# A nanobody against a BppU N-terminal domain-containing protein

The target is a BppU N-terminal domain-containing protein, possibly just one domain of it.

Target sequence: MATDKIRLVQGDTAPQLQLSLTDQRTRRPLDLSAPGTTARLLFREVGADIVKATMPCFAIAGYVDPETGDVDYRPPYDVAGRGGRLAMDWSADALDTAGEFEGEVEVTFPDGRIQTAFAILKFQVREQF

Starting nanobody, numbered sequentially rather than by an antibody scheme: QVQLVESGGGLVQAGGSLRLSCAASGYTSRLYAIGWFRQAPGKEREGVAAMNLRRGSTLYADSVKGRFTISRDKGKNTVYLQMDSLKPEDTATYYCAAYTVISPDIVLWHWGQGTQVTVSS

Every structure and binding outcome here is predicted, and nothing has been measured.

## 1. Would L108S tighten or loosen the predicted grip on the target?

Loosen it. In the starting design, our reference, Leu108 of the binder's CDR3 loop rests against the target's Ile6 and Leu17. With serine, the nanobody cannot be placed reliably on the target. A small polar side chain probably leaves this hydrophobic patch uncovered, and leucine stays.

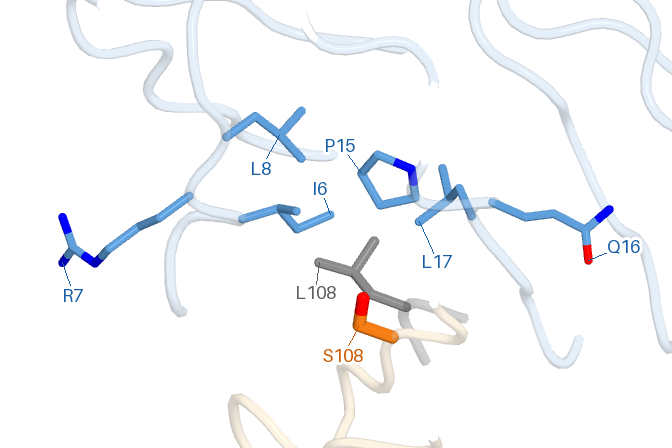
L108S laid onto the reference pose near target Ile6 and Leu17, with the old side chain gray, the new one orange and target residues blue. Here and below, any dashes link polar atoms that lie close in one sampled model; the text goes by what most predictions agree on, which may be fewer bonds.

## 2. Up, down, or flat: predicted binding after N52Q, D105I and W109Q?

Down. In the reference, CDR2's Asn52 hydrogen-bonds to target Asp70 and the backbone of Thr68. In CDR3, Asp105 and Trp109 pair backbone to backbone with target Ser20 and Gln16, and Trp109 also lies against and hydrogen-bonds to target Gln18.

The variant has no dependable binding position and is dropped. Losing the tryptophan ring or lengthening the asparagine could each matter, but the changes cannot be judged separately.

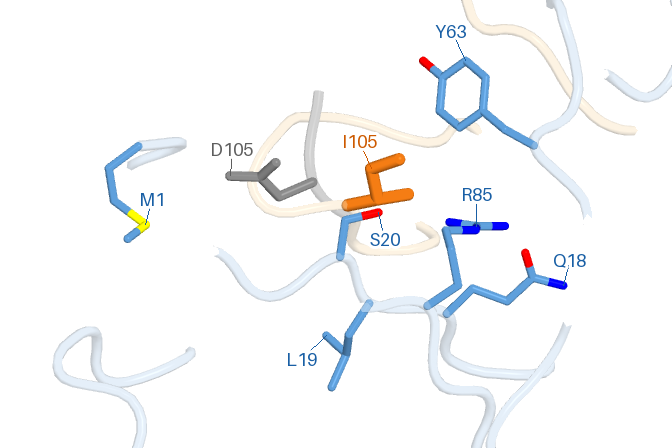
D105I with target Gln18, Leu19, Ser20 and Tyr63.

## 3. Which direction does the predicted affinity move with V107N?

Nowhere much. CDR3's Val107 makes a backbone hydrogen bond with target Gln18 and leans on target Val64. Asparagine keeps the backbone bond and swaps the hydrophobic contact for a hydrogen bond to target Arg85. Elsewhere, the binder's Tyr32 and Tyr99 let go of target Gly69 while its Asn52 moves against it. Gains and losses seem to cancel, and the reference keeps valine.

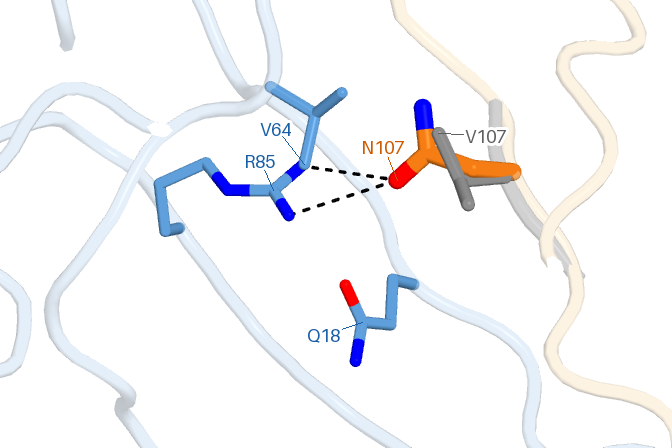
V107N with target Gln18, Val64 and Arg85.

## 4. Do L59F, I102L and L108K together favor or disfavor binding in the prediction?

They disfavor it. Beforehand, CDR2's Leu59 has no consistent contact, CDR3's Ile102 only grazes target Ile6, and Leu108 covers target Ile6 and Leu17. Afterward the complex is too uncertain to read, and all three changes are discarded. A charged lysine on that hydrophobic patch is a plausible cause, though this step does not isolate it.

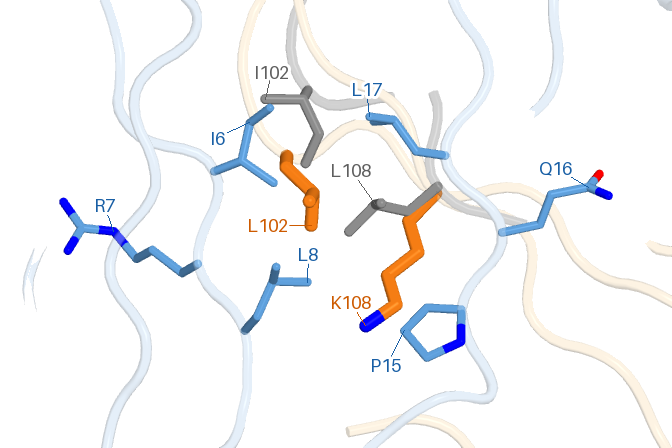
L108K and I102L laid onto the reference pose near target Ile6, Pro15 and Leu17.

## 5. Is S103I expected to tighten or loosen the grip?

Loosen it. Ser103 in CDR3 has no lasting contact with the target, yet isoleucine here leaves the binding arrangement unresolved. The contacts do not explain this, although the larger, nonpolar side chain might disturb the loop's shape. Serine remains.

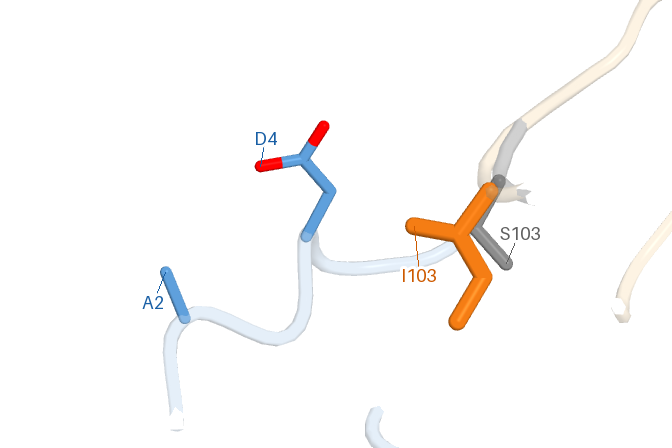
S103I with target Ala2 and Asp4.

## 6. Up, down, or flat: computed binding after S103T?

Flat. Where the binder's serine has no regular partner, threonine just brushes target Asp4, and the binder's Asp105 settles against target Ser20. Threonine branches like isoleucine but is smaller and keeps a hydroxyl, suggesting that this position prefers something small and polar. The reference is unchanged.

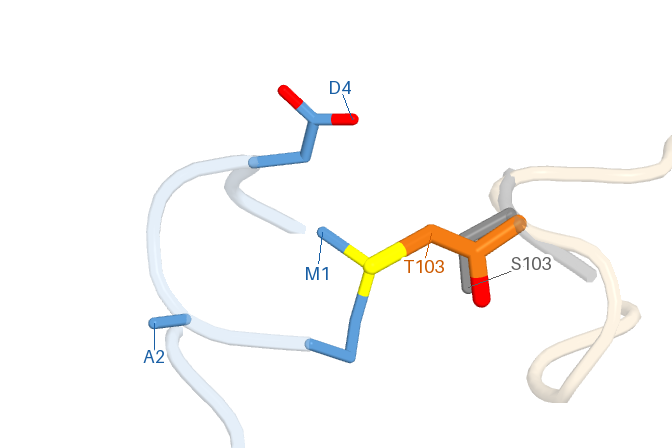
S103T with target Met1, Ala2 and Asp4.

## 7. Which way does the modelled affinity move with D105L?

It stays about where it is. Asp105 in CDR3 holds target Ser20 through a backbone hydrogen bond, which leucine preserves while adding side-chain contact with the same residue. The negative charge therefore looks dispensable, and the backbone probably does the useful work. The change is not carried forward.

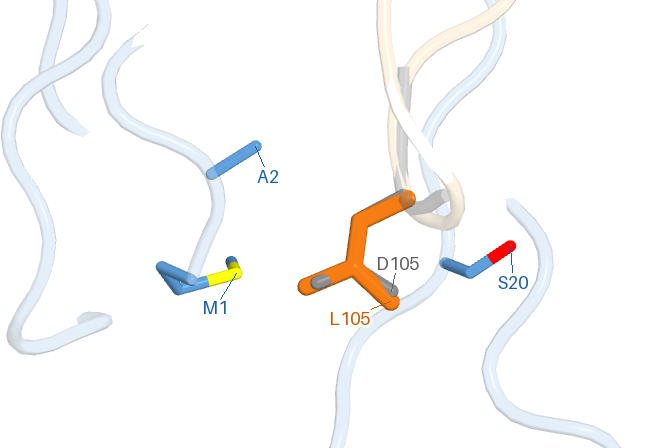
D105L with target Met1, Ala2 and Ser20.

## 8. Does I106F favor predicted binding or disfavor it?

Disfavors it. CDR3's Ile106 nestles among the target's Ile6, Leu19 and Leu121, all hydrophobic strand residues. With phenylalanine, no trustworthy complex emerges. Both side chains are hydrophobic, so the likely difficulty is shape: a broad, rigid ring may not fit where a branched chain does. Isoleucine stays.

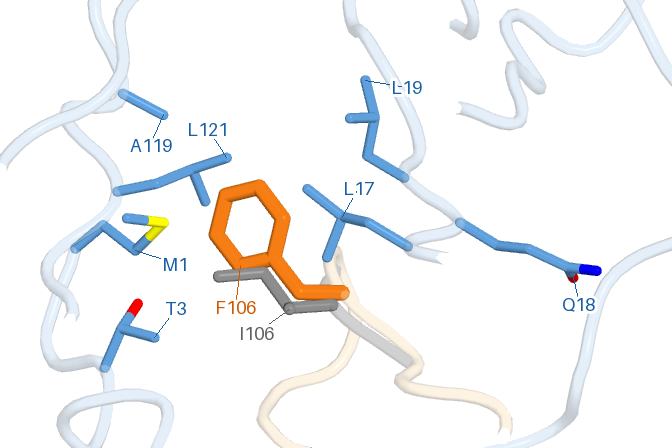
I106F with target Leu17, Leu19, Ala119 and Leu121.

## 9. Would L108A tighten or loosen the modelled grip?

Loosen it. Leucine at this CDR3 position reaches target Ile6 and Leu17, whereas the alanine variant finds no convincing placement and is set aside. Alanine is nonpolar yet fares poorly as serine does, which suggests that the patch needs hydrophobic bulk to fill it.

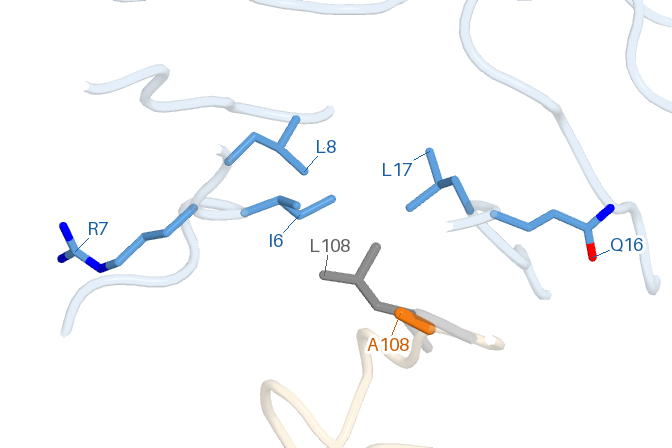
L108A with target Ile6, Leu8 and Leu17.

## 10. Up, down, or flat: expected binding after V107P?

Down. The binder's Val107 pairs with the backbone of target Gln18 and touches target Val64, but with proline the docking becomes uncertain. Proline lacks a backbone NH and restricts the chain's angles, so it probably disrupts the strand pairing that asparagine preserves in step 3. The reference keeps valine.

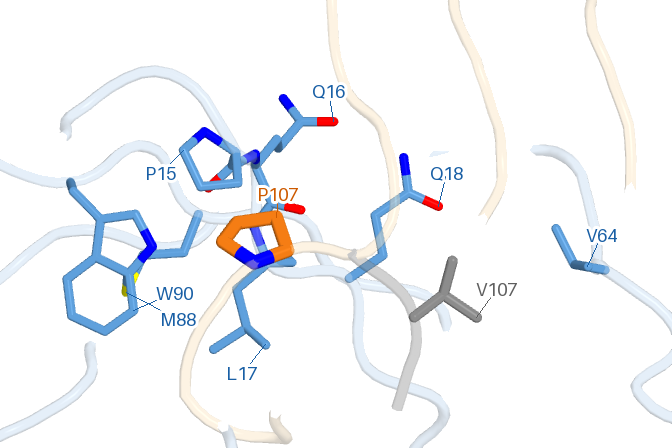
V107P laid onto the reference pose near target Leu17, Gln18 and Val64.

## 11. Which direction does the computed affinity take with Y32N?

Upward. Tyr32 in CDR1 lies against target Gly69, while the asparagine replacing it makes no consistent contact. The contacts alone do not account for the gain; a smaller residue may let the neighboring loops sit more comfortably. The Y32N design becomes the reference.

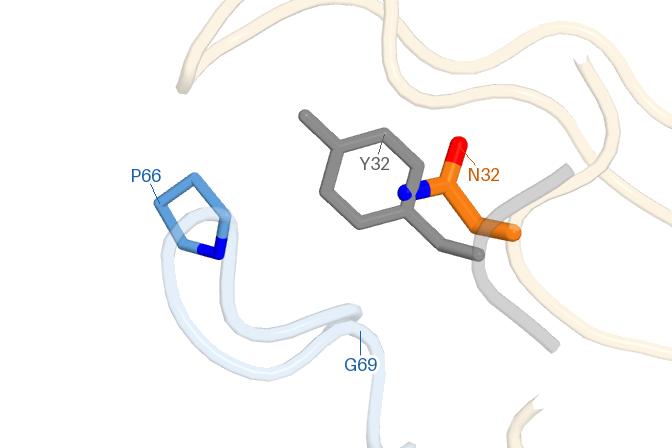
Y32N with target Pro66 and Gly69.

## 12. Is Y99N predicted to favor binding or disfavor it?

Neither, it seems. Tyr99 in CDR3 spreads over target Val64, Gly69 and Val71 and hydrogen-bonds to the Gly69 backbone. Asparagine only skims Val64 and Gly69. Giving up so much at no clear cost suggests that the ring contributes less than its contacts imply. The reference keeps tyrosine.

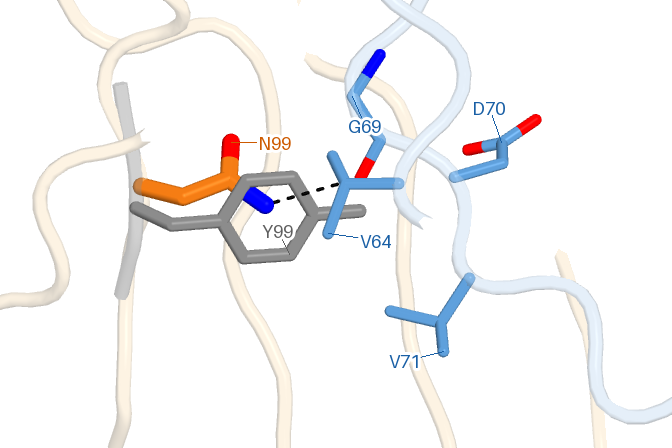
Y99N with target Val64, Gly69, Asp70 and Val71.

## 13. Would P104W tighten or loosen the computed grip?

Loosen it, by a large margin. CDR3's Pro104 sits against Pro66 in a target loop, and the tryptophan variant cannot be positioned with any certainty. Proline may both fit this spot and shape the binder's chain just before it pairs with the target's strand. A bulky tryptophan could spoil either role, and the change is rejected.

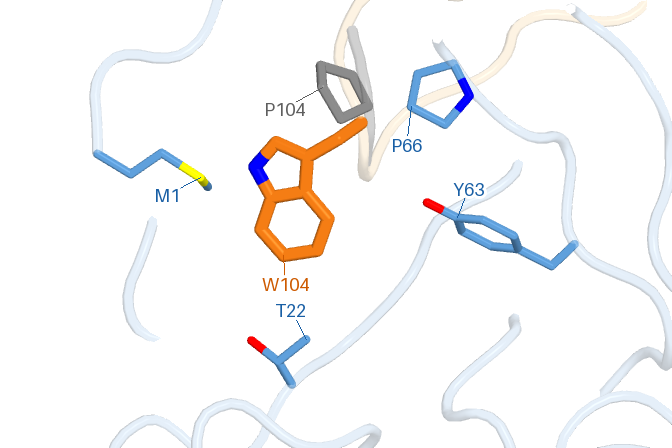
P104W with target Thr22, Tyr63 and Pro66.

## 14. Up, down, or flat: modelled binding after S57V?

Flat. CDR2's Ser57 hydrogen-bonds to target Asp70 in the starting design but is only in marginal contact with it in the current reference. Valine has no hydroxyl and no regular target partner, so there is probably little to lose or gain. Serine stays.

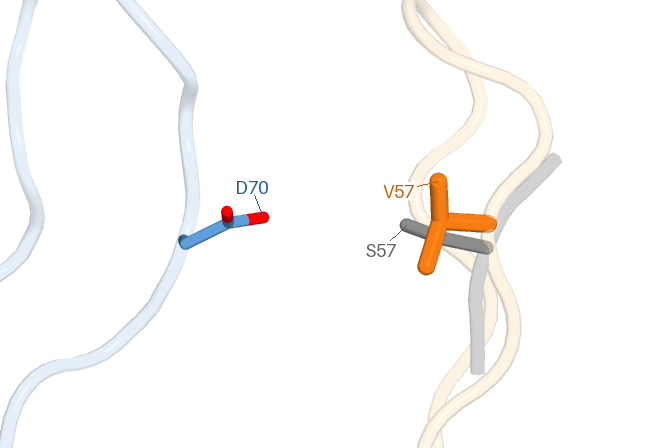
S57V with target Asp70.

## 15. Which direction does the predicted affinity move with R30I, A33S and V101I?

Upward. In CDR1, position 30 has no stable contact as either arginine or isoleucine. Ala33 hardly reaches target Gly69, whereas serine hydrogen-bonds to its backbone. In CDR3, Val101 touches target Pro66, and the longer isoleucine reaches target Val64 as well.

The new hydrogen bond and the wider hydrophobic contact are both plausible contributors, but no single change can take the credit. All three enter the reference.

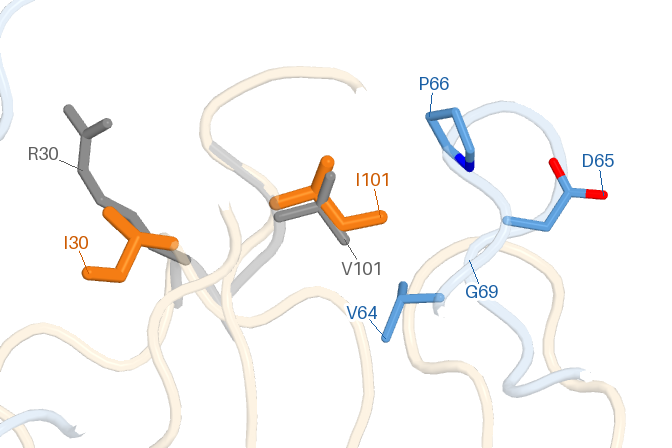
V101I and R30I with target Val64, Asp65, Pro66 and Gly69.

## 16. On this reference, does Y99N favor or disfavor predicted binding?

Favors it. The binder again gives up Tyr99's contacts with target Val64, Gly69 and Val71, including the backbone hydrogen bond, and asparagine keeps only a faint touch on Val64.

This time the binder's Asn32 comes against target Gly69, its Ala50 meets target Val71, and its Ser57 hydrogen-bonds to target Asp70. In exchange, Ser33 loses its bond to Gly69, Leu59 leaves Asp70, and Trp109 leaves Val71. Removing the ring may let these loops resettle, and the contrast with step 12 suggests that the benefit depends on the changes from step 15. Y99N is kept.

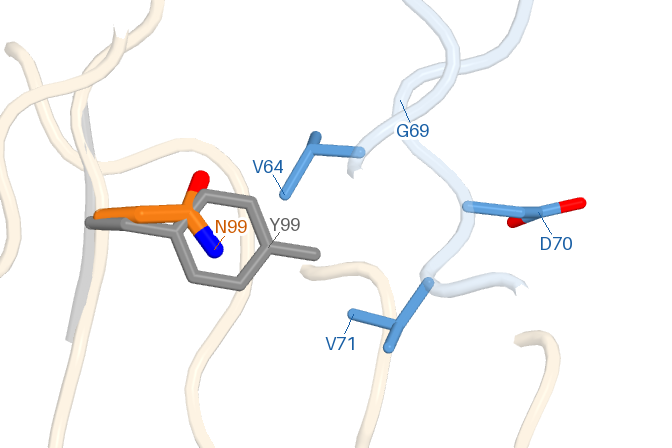
Y99N with target Val64, Gly69, Asp70 and Val71.

## Which design comes out best?

The design from step 16, carrying R30I, Y32N, A33S, Y99N and V101I, is predicted to bind far better than the start, with a confidently modelled interface.

Final sequence: QVQLVESGGGLVQAGGSLRLSCAASGYTSILNSIGWFRQAPGKEREGVAAMNLRRGSTLYADSVKGRFTISRDKGKNTVYLQMDSLKPEDTATYYCAANTIISPDIVLWHWGQGTQVTVSS

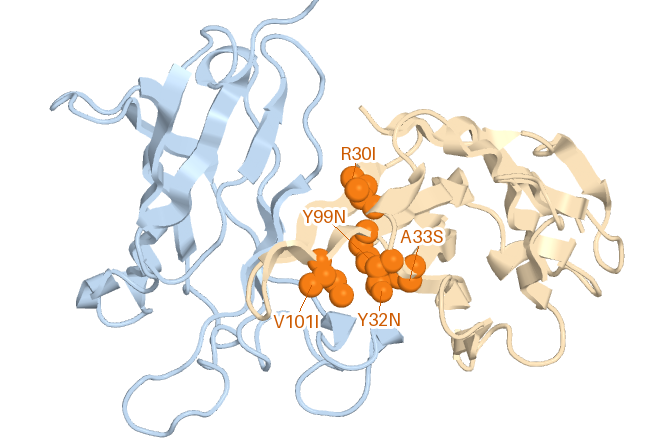
The final complex, with the target pale blue, the binder pale orange and the side chains that differ from the start as orange spheres.

## What does this target want from a binder?

The predictions favor a CDR3 that runs alongside a target strand, with binder positions 105, 107 and 109 making backbone hydrogen bonds to Ser20, Gln18 and Gln16. Position 105 tolerates leucine and 107 asparagine, but proline at 107 is best avoided.

Between them, the predictions favor branched hydrophobic side chains: Ile106 against target Ile6, Leu19, Phe118 and Leu121, and Leu108 against target Ile6, Pro15 and Leu17. Phenylalanine at 106 and small residues at 108 fare poorly. Nearby, binder position 103 does better small and polar, and Pro104, resting on target Pro66, is strongly preferred to tryptophan.

Around the target's Val64 to Val71, the predictions favor asparagine over tyrosine at binder position 32 and, alongside Ile30, Ser33 and Ile101, at position 99. In the final model, Asn32 hydrogen-bonds to the backbone of target Gly69, and Ile101 covers target Val64 and Pro66. CDR2 meets target Asp70 with hydrogen bonds from Asn52 and Ser57 and a salt bridge from Arg55. Neither Asn52, Arg55 nor Trp109 is changed on its own, so the case for keeping them rests mainly on their modelled contacts.